# Side-Chain Swaps on a Minibinder Against an Hsp90 ATPase Activator-like Domain

The target is the Activator of Hsp90 ATPase homologue 1/2-like C-terminal domain-containing protein from an unclassified Imperialibacter.

Target sequence: METRDLHHKVILKTGPNQAYEAILDPKKHSDFTDSPAENDGKVGGEHSAFDGYCFGENVELSYGKRIVQTWQADEDGWPEDHFSRVIYEFTAVPGGTLLTFKQLGVPEEVADSIDQGWIDYYWEPLKAYFED

Starting binder, the first baseline: GELEELLEELLEELLENEDVLKYFRKSDPEDIEIIIEILKFIVEELEENAEEEVEKFEKLQEKFEESEDDELVREFLKVAAKWAKKKVKKAKQ

Modelled complex:
Amino acid sequence: METRDLHHKVILKTGPNQAYEAILDPKKHSDFTDSPAENDGKVGGEHSAFDGYCFGENVELSYGKRIVQTWQADEDGWPEDHFSRVIYEFTAVPGGTLLTFKQLGVPEEVADSIDQGWIDYYWEPLKAYFED
Amino acid sequence: GELEELLEELLEELLENEDVLKYFRKSDPEDIEIIIEILKFIVEELEENAEEEVEKFEKLQEKFEESEDDELVREFLKVAAKWAKKKVKKAKQ
Repeated sequence: METRDLHHKVILKTGPNQAYEAILDPKKHSDFTDSPAENDGKVGGEHSAFDGYCFGENVELSYGKRIVQTWQADEDGWPEDHFSRVIYEFTAVPGGTLLTFKQLGVPEEVADSIDQGWIDYYWEPLKAYFED
Repeated sequence: GELEELLEELLEELLENEDVLKYFRKSDPEDIEIIIEILKFIVEELEENAEEEVEKFEKLQEKFEESEDDELVREFLKVAAKWAKKKVKKAKQ
């Protein structure tokens, strides 16, 4: 199966700890996505978002700096036994936090859809969430 | 206006730096947009409270040196911090 890697960068008008918490804390995640999210907040534990549409396991949790997770979506063209790896990094810059995002091993068949989905359902809502 | 002149001056300083140019040539348009957003913030903050903001920028630059992820932003912040310090020192004279 062919795969593609995705890369995104966004400036959030908040501190690195607050940006980190928006991703990892299921209540905050649900607030900015306007959709149910779950996360037990532990390495080896599970995460899900959009009422179970996407899910995986927490691989690395470094508070305010880095989150690494396995990640898949319930979509046609994404095999049930295949997980991508997502990496969030949070770095303070003038004006807020630089969030650097990578997703490794996305099935090529769905990569354009997943790529746009990060923009529409994560980065744009996150920017709006921290503008207020 | 004055913000545009400061932004142009900072951009000229950045584009004269060999390390910034090295990474700038490898950058895609999204990386450039991130840099512009940071530059605008720096210029706006220096216009109002220059001395306090230079110290904040130096602390942020030091923290970013510890990051291994974004080489362009790292080199950019080094040059911007030096430029900002020079601007404040010159303005007091």

The structures here, and every verdict on binding, were computed by a model and not measured in a lab.

## 1. F41->L / F64->Y / L77->F

We began with three greasy positions on the binder. F41, in helix 3, lay against the target's P94 and G95. F64, in helix 4, sat against T91, V93 and L98 on the target, and L77, in helix 5, touched P94. The first swap gave up an aromatic ring, the second added a hydroxyl, and the third added a ring.

It was F41->L / F64->Y / L77->F that was being evaluated, and the resulting binder was predicted to be a far looser binder of the target than the baseline. The baseline stayed as it was. The model did not settle on a docked arrangement, so there were no new contacts to read. One possible reason is the polar hydroxyl of Y64, placed where F64 had met the target's greasy V93 and L98.

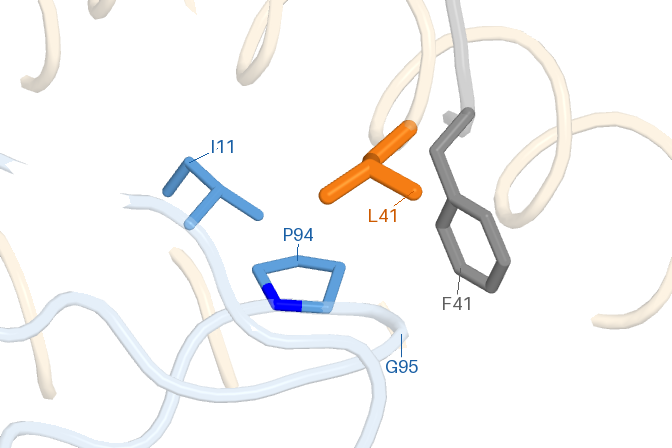
Close-up of F41->L, with the old side chain in gray, the new one in orange and the target's I11, P94 and G95 in blue. Throughout, dashed lines are the polar contacts of just the one model drawn; the discussion ignores those that don't recur across predictions.

## 2. K40->E / F41->M / F57->L

Next came two helix 3 swaps and one in helix 4. The binder's K40 had no steady contact with the target. F41 rested on the target's P94 and G95, and F57 also touched P94.

Versus the baseline, the K40->E / F41->M / F57->L variant was probably the stronger binder, by a plain margin. All three swaps were carried into the new baseline.

The binder shifted on the target. M41 now reached I11 and V93 as well as P94 and G95, while L57 kept its contact with P94. E40 still touched nothing steadily. Elsewhere on the binder, E45 and E53 picked up P94, while I38 and I42 let go of it. Methionine is greasy but not aromatic, and that may have suited this mixed patch, though the three swaps can't be separated.

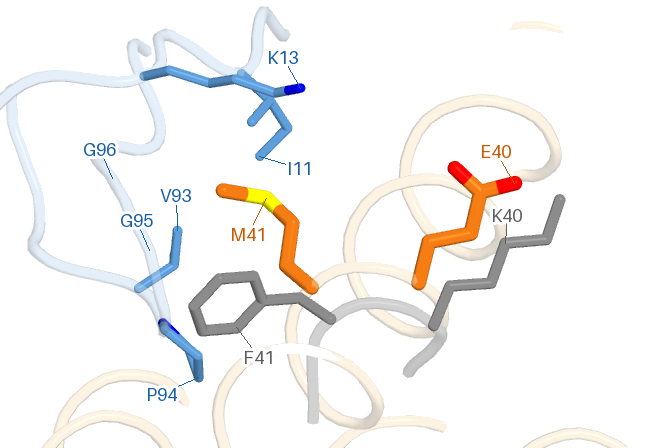
Close-up of F41->M and K40->E, with the target's I11, K13, V93, P94, G95 and G96.

## 3. L15->K / K56->V / K63->V

This variant changed helix 1 once and helix 4 twice. The binder's L15 had no steady contact with the target. K56 lay along the target's A92, V93 and P94. K63 paired its positive charge with the target's E89 and also touched T91.

The variant's predicted affinity for the target decreased sharply, and the baseline was kept. No dependable interface came out of the model. Both valines gave up a positive charge and some length, but the contacts don't show which swap did the damage. Any effect of K15 would have to be indirect, since that position did not touch the target.

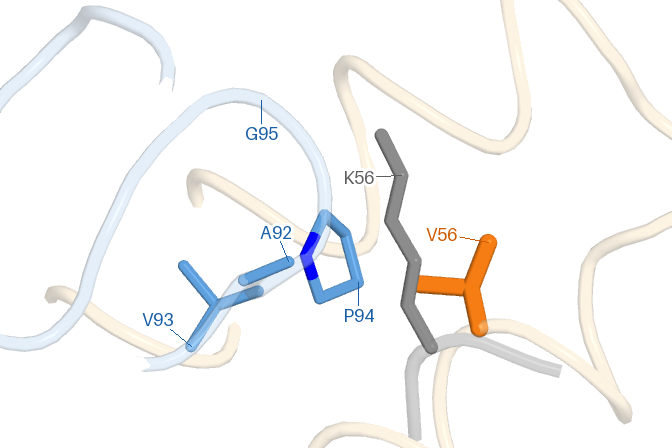
Close-up of K56->V laid onto the earlier design's pose, with the target's A92, V93, P94 and G95.

## 4. E30->N / D31->Q / I34->D

Here three neighbors in helix 3 changed together. The binder's E30 touched the target's H8 and hydrogen-bonded to the backbone of K9. D31 formed a salt bridge with K9, and I34 lay against K9 and V10.

It was E30->N / D31->Q / I34->D that was being evaluated, and the resulting binder was predicted to be far looser on the target than the baseline, which did not change. The predicted interface fell apart into uncertainty. A likely contributor is I34->D, which replaced a greasy side chain beside V10 with a charged one. The other two swaps may have contributed too.

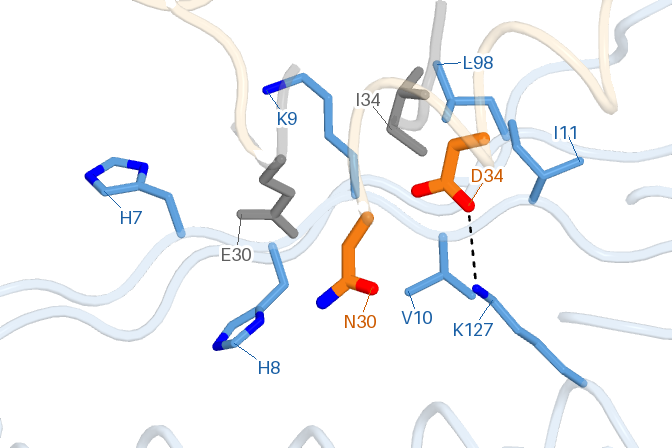
Close-up of I34->D and E30->N, with the target's H7, H8, K9, V10, I11, L98 and K127.

## 5. E30->L / K56->E

Position 30 came up again, now as leucine, along with K56 in helix 4. The binder's E30 still touched H8 and hydrogen-bonded to the backbone of the target's K9. K56 still covered A92, V93 and P94.

Versus the baseline, the E30->L / K56->E variant was probably the weaker binder by a wide margin, and neither swap was kept. Once more the model offered no trustworthy contacts. Leucine's side chain cannot hydrogen-bond, so the link to K9 would have gone, which may be part of the story. K56->E also reversed a charge, and the two effects were not separated.

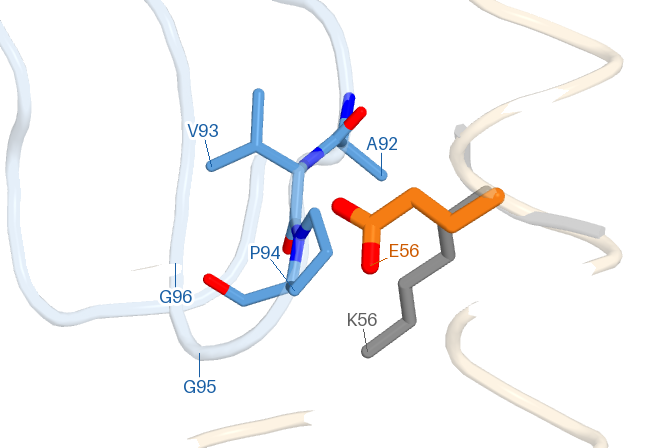
Close-up of K56->E laid onto the earlier design's pose, with the target's A92, V93, P94, G95 and G96.

## 6. E37->P / K56->F / D70->F

This variant touched three separate parts of the binder. E37, in helix 3, contacted the target's I11 and made a salt bridge with K127. K56 sat on A92, V93 and P94. D70, in a loop, made a salt bridge with the target's K9.

The variant's predicted affinity for the target decreased steeply, so the baseline carried on. No firm binding arrangement was predicted. Phenylalanine at position 70 has no charge to offer K9, which is one plausible loss. Proline also fits poorly inside a helix, so E37->P is just as much a suspect.

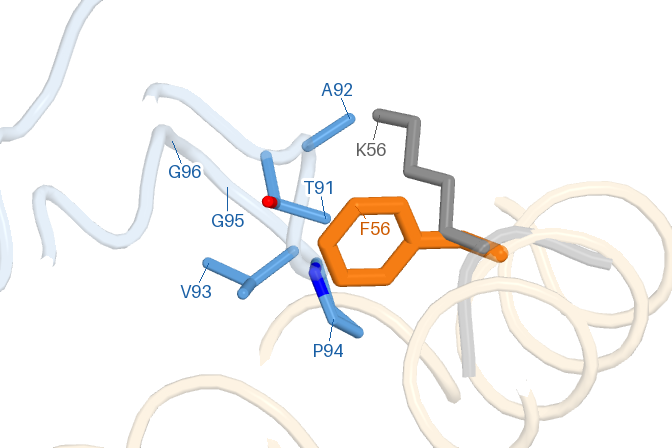
Close-up of K56->F laid onto the earlier design's pose, with the target's T91, A92, V93, P94, G95 and G96.

## 7. E30->Y / E37->Q

Both swaps sat in helix 3, and both removed a negative charge. The binder's E30 had its hydrogen bond to the backbone of the target's K9 and its contact with H8. E37 had I11 and the salt bridge with K127.

It was E30->Y / E37->Q that was being evaluated, and the resulting binder was predicted to be about as tight a binder of the target as the baseline. The baseline was left alone. Y30 kept the hydrogen bond to K9's backbone and rested against K9, though it lost H8. Q37 kept I11 but not the salt bridge. The surviving contacts may explain the even result, and they suggest that the K127 pairing was not essential.

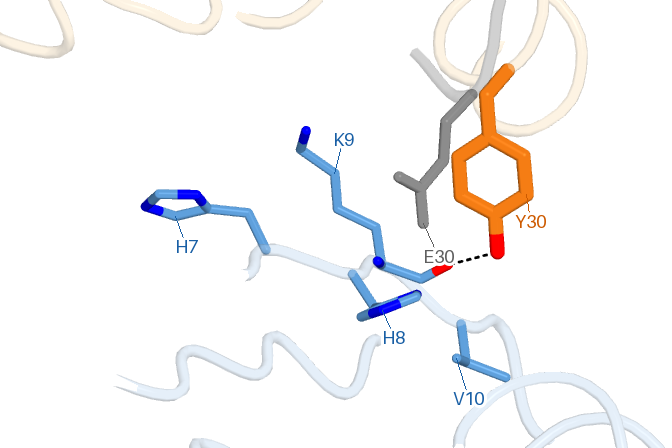
Close-up of E30->Y, with the target's H7, H8, K9 and V10.

## 8. I42->S

This was a single swap, so whatever followed belonged to it alone. The binder's I42, in helix 3, only grazed the target's P94.

Versus the baseline, the I42->S variant was probably much the weaker binder, and isoleucine stayed. The model no longer gave a reliable interface. Serine is smaller and more polar, a poor replacement for a greasy side chain. Still, so slight a contact with P94 does not explain so large a predicted drop.

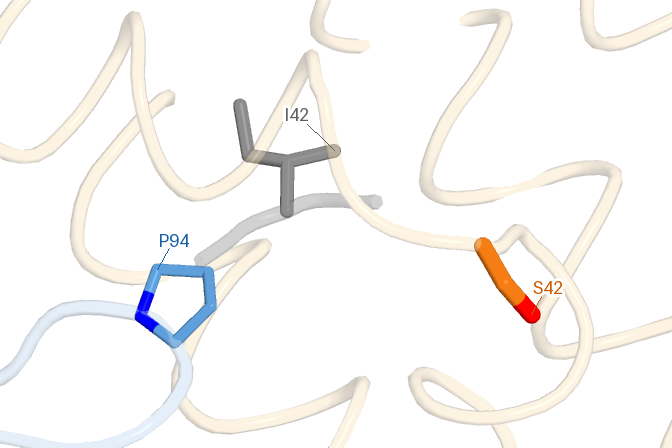
Close-up of I42->S laid onto the earlier design's pose, with the target's P94.

## 9. L57->Y / L60->Q

Two helix 4 leucines changed here. The binder's L57 touched the target's P94, and L60 lay against T91 and V93.

The variant's predicted affinity for the target decreased by a large amount, and both leucines remained in the baseline. The new side chains could not be placed with confidence. Q60 would have brought a polar group up to V93, which is a reasonable suspicion. Y57 was bulkier and carried a hydroxyl, so it can't be cleared either.

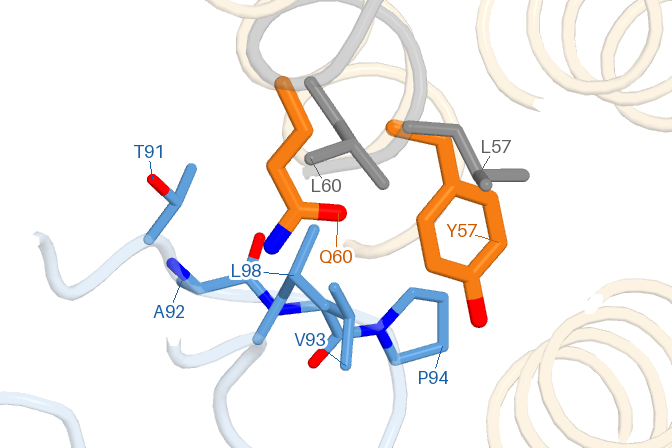
Close-up of L60->Q and L57->Y laid onto the earlier design's pose, with the target's T91, A92, V93, P94 and L98.

## 10. I34->H / E37->D / I38->K

We returned to helix 3. The binder's I34 covered the target's K9 and V10. E37 touched I11 and paired with K127, while I38 also sat on I11.

It was I34->H / E37->D / I38->K that was being evaluated, and the resulting binder was predicted to be much looser on the target than the baseline. None of the three was carried forward, and the model left their contacts unresolved. Two isoleucines facing greasy V10 and I11 had become polar or charged, which probably hurt, although their shares can't be divided.

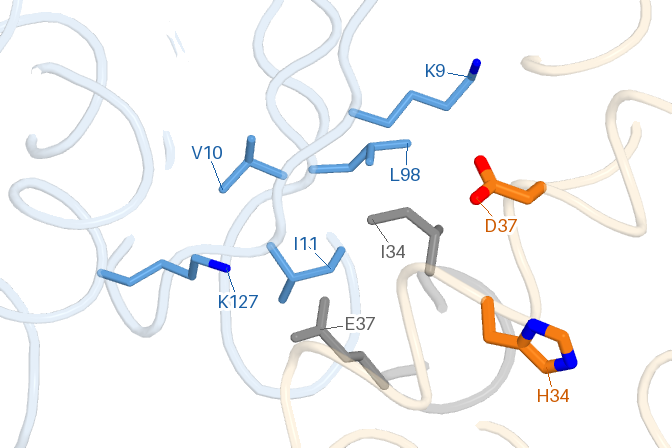
Close-up of I34->H and E37->D, with the target's K9, V10, I11, L98 and K127.

## 11. E30->R / L60->A

Now position 30 reversed its charge, and position 60 shrank. The binder's E30 had H8 and the hydrogen bond to the backbone of the target's K9. L60 had T91 and V93.

Versus the baseline, the E30->R / L60->A variant was probably the stronger binder by a wide margin. Both swaps entered the new baseline.

R30 formed a salt bridge with the target's D115, while A60 made only light contact with T91 and A92. K63 gained a hydrogen bond to the backbone of F90, and I42 regained P94. K56 lost A92 and V93, and M41 lost P94. Opposite charges at R30 and D115 offer a sensible reason, but the pair was never split, so L60->A may share the credit.

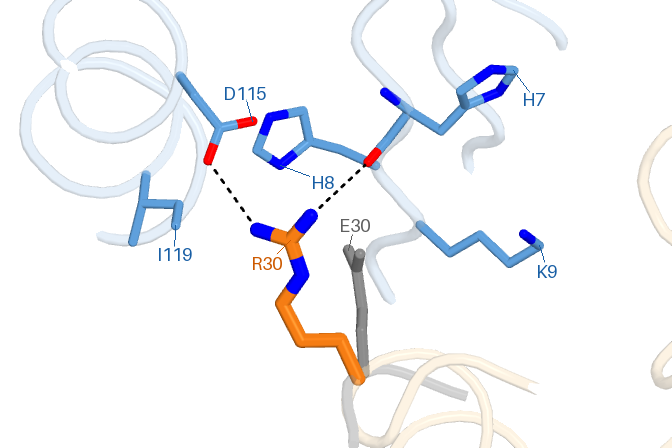
Close-up of E30->R, with the target's H7, H8, K9, D115 and I119.

## 12. L57->M / A60->N / K63->V

All three swaps fell in helix 4. The binder's L57 touched the target's P94, and A60 lightly met T91 and A92. K63 hydrogen-bonded to T91 and to the backbone of F90.

The variant's predicted affinity for the target decreased greatly, so the baseline held. M57 kept P94. N60 gained A92, V93 and a hydrogen bond to V93's backbone, but V63 had no steady contact. E45 lost P94 and G95, and E53 lost P94. Polar N60 beside greasy V93 may have been costly despite its new bond. The contacts alone don't settle it.

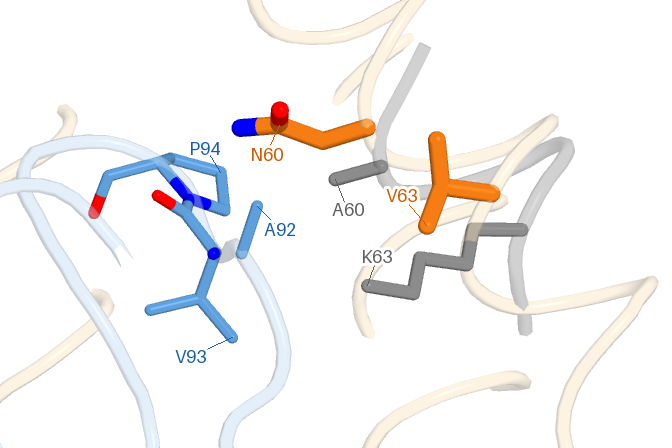
Close-up of A60->N and K63->V, with the old binder laid onto the new pose and the target's A92, V93 and P94.

## 13. E37->F / E45->P / V73->A

This variant spanned helices 3 and 5. The binder's E37 touched the target's I11, E45 lay against P94 and G95, and V73 contacted K9.

It was E37->F / E45->P / V73->A that was being evaluated, and the resulting binder was predicted to be a far looser binder of the target than the baseline, which stayed in place. No contact could be assigned with confidence. Proline at 45 probably disturbed helix 3, but the smaller A73 and the aromatic F37 came with it.

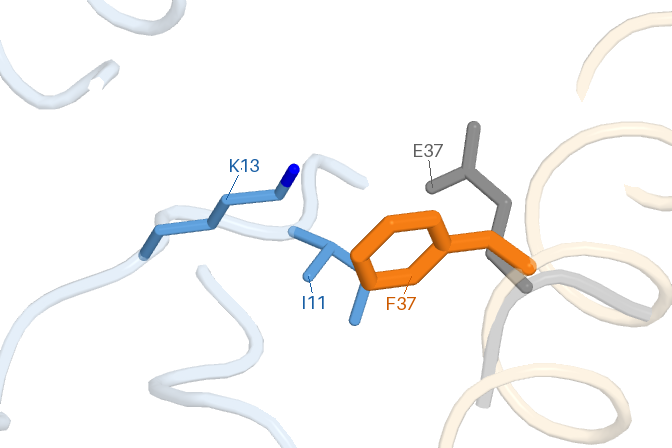
Close-up of E37->F, with the target's I11 and K13.

## 14. E5->K / K56->P / K63->V

Here one swap lay away from the interface and two lay in helix 4. The binder's E5 had no steady contact with the target. K56 touched P94, and K63 held its hydrogen bonds to T91 and the backbone of F90.

Versus the baseline, the E5->K / K56->P / K63->V variant was probably far weaker, and nothing was kept. K5 still touched nothing steadily. P56 only brushed A92, and V63 kept T91 without the hydrogen bonds. The likeliest reason is a proline placed within a helix, though the variant doesn't isolate it.

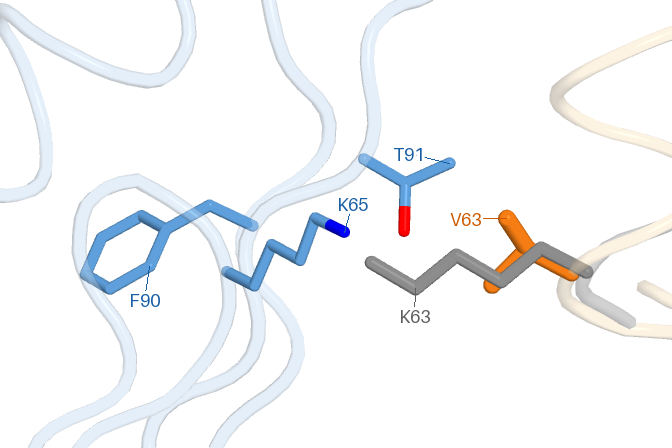
Close-up of K63->V, with the target's K65, F90 and T91.

## 15. I42->L / D70->Y

One greasy residue was exchanged for another, and a loop aspartate became tyrosine. The binder's I42 touched the target's P94, and D70 made a salt bridge with K9.

The variant's predicted affinity for the target decreased markedly, and the baseline was unchanged. L42 kept P94. Y70 touched K9, T100 and K102, so it had more neighbors than D70 but no charge to pair with K9. That lost pairing is a fair explanation. E45 also let go of P94 and G95, while M41 regained P94.

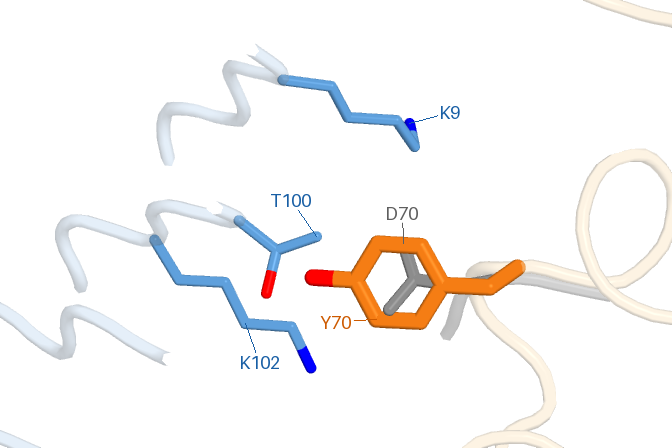
Close-up of D70->Y, with the target's K9, T100 and K102.

## 16. M41->Y / E45->D / K63->A

Three contact residues changed at once. The binder's M41 touched the target's I11 and G95, and E45 lay on P94 and G95. K63 had its hydrogen bonds to T91 and the backbone of F90.

It was M41->Y / E45->D / K63->A that was being evaluated, and the resulting binder was predicted to be about as tight on the target as the baseline, so no swap was adopted. Y41 moved to K13, P94 and G95. D45 and A63 kept only light contacts, with G95 and T91. I38 gained P94, and A60 gained V93. These gains may have offset the lost hydrogen bonds.

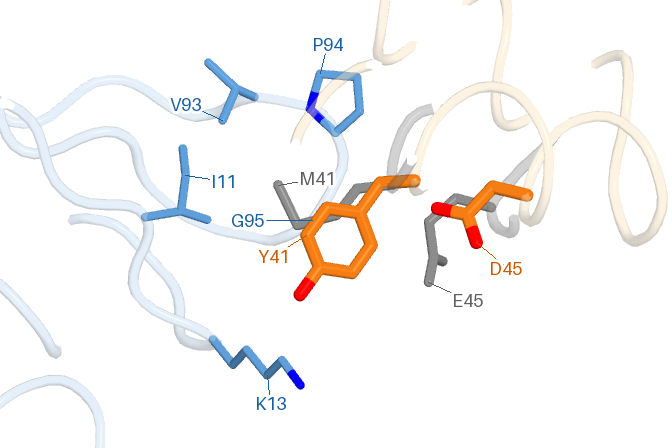
Close-up of M41->Y and E45->D, with the target's I11, K13, V93, P94 and G95.

## 17. D31->E / E37->W / F64->N

Two of these swaps were in helix 3 and one in helix 4. The binder's D31 made a salt bridge with the target's K9, and E37 touched I11. F64 sat among T91, L98 and T100.

Versus the baseline, the D31->E / E37->W / F64->N variant was probably the weaker binder, and by a lot. The baseline was retained, and the model gave no clear view of the new contacts. Asparagine is smaller and more polar than phenylalanine, a poor match for L98. The longer E31 and bulky W37 remain possible causes.

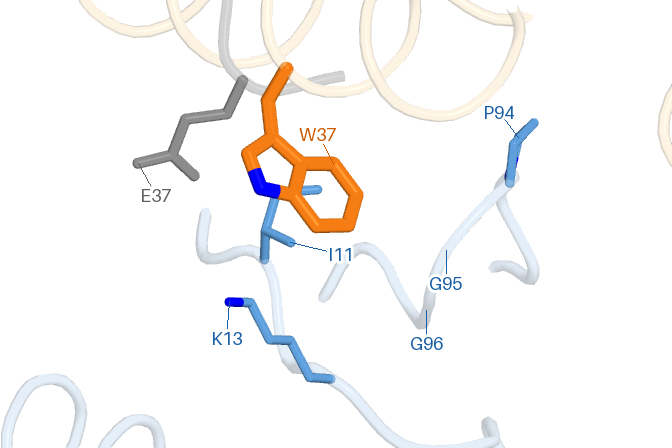
Close-up of E37->W, with the target's I11, K13, P94, G95 and G96.

## 18. I38->F

Another swap stood alone, this time in helix 3. The binder's I38 touched the target's I11.

The variant's predicted affinity for the target was maintained, more or less, and isoleucine stayed in the baseline. F38 kept I11 and added V93 and L98. The larger greasy ring evidently fitted in the model, but the extra contacts brought no clear predicted gain.

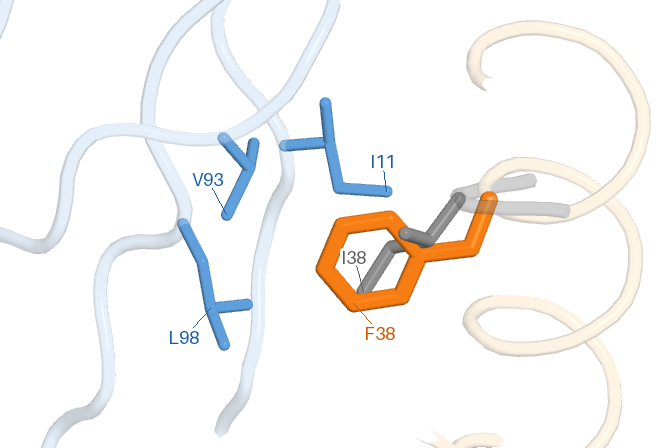
Close-up of I38->F, with the target's I11, V93 and L98.

## 19. V73->L

This single swap was in helix 5, where the binder's V73 touched the target's K9.

It was V73->L that was being evaluated, and the resulting binder was predicted to be a tighter binder of the target than the baseline, by a plain margin. Leucine was carried forward.

L73 kept K9 and added L98. M41 regained P94, and K56 regained A92 and V93. D31 kept its salt bridge with K9 but lost its closer packing there. Leucine is larger than valine and just as greasy, which probably let it reach L98.

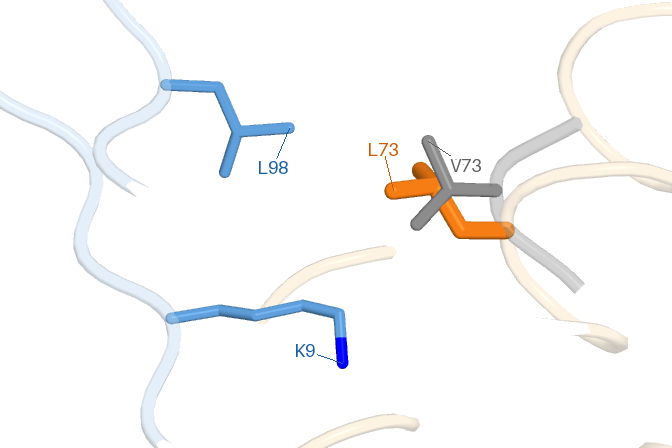
Close-up of V73->L, with the target's K9 and L98.

## The best design

That last baseline was the best of the series. It carried E30->R, K40->E, F41->M, F57->L, L60->A and V73->L, and it was predicted to bind far better than the starting design.

Final binder sequence: GELEELLEELLEELLENEDVLKYFRKSDPRDIEIIIEILEMIVEELEENAEEEVEKLEKAQEKFEESEDDELLREFLKVAAKWAKKKVKKAKQ

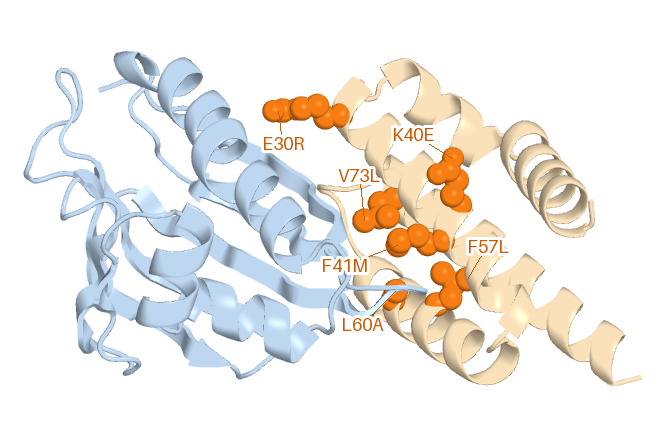
The whole final complex, with the target in pale blue, the binder in pale orange and the side chains that differ from the start as orange spheres.

## What this target wants from a binder

The predictions favored a greasy center with charges matched around it. On the binder, I34, I38, M41 and I42 cover the target's V10, I11 and P94. Polar or charged replacements at 34 and 38 appeared only in losing combinations, and I42->S lost on its own. Phenylalanine at 38 was tolerated, and so was tyrosine at 41 in its combination.

F64 and L73 meet the target's L98. Leucine at 73 earned its predicted gain alone, while F64 is best left as it is, since tyrosine and asparagine both came in losing sets. Position 60 seems to favor something small and nonpolar, though alanine's gain was shared with R30.

For charge, the predictions favor aspartate at 31 and 70, facing the target's K9, and arginine at 30, facing D115. These lessons also rest on combined swaps.

Position 63 calls for caution. Valine there always appeared in losing company, yet alanine held even in another combination, so the lysine's hydrogen bonds may be dispensable. At 56, no replacement for lysine did well, but none was tried alone.

What to avoid, then, is a polar group against the greasy center, an uncharged side chain opposite K9, and proline inside the binding helices.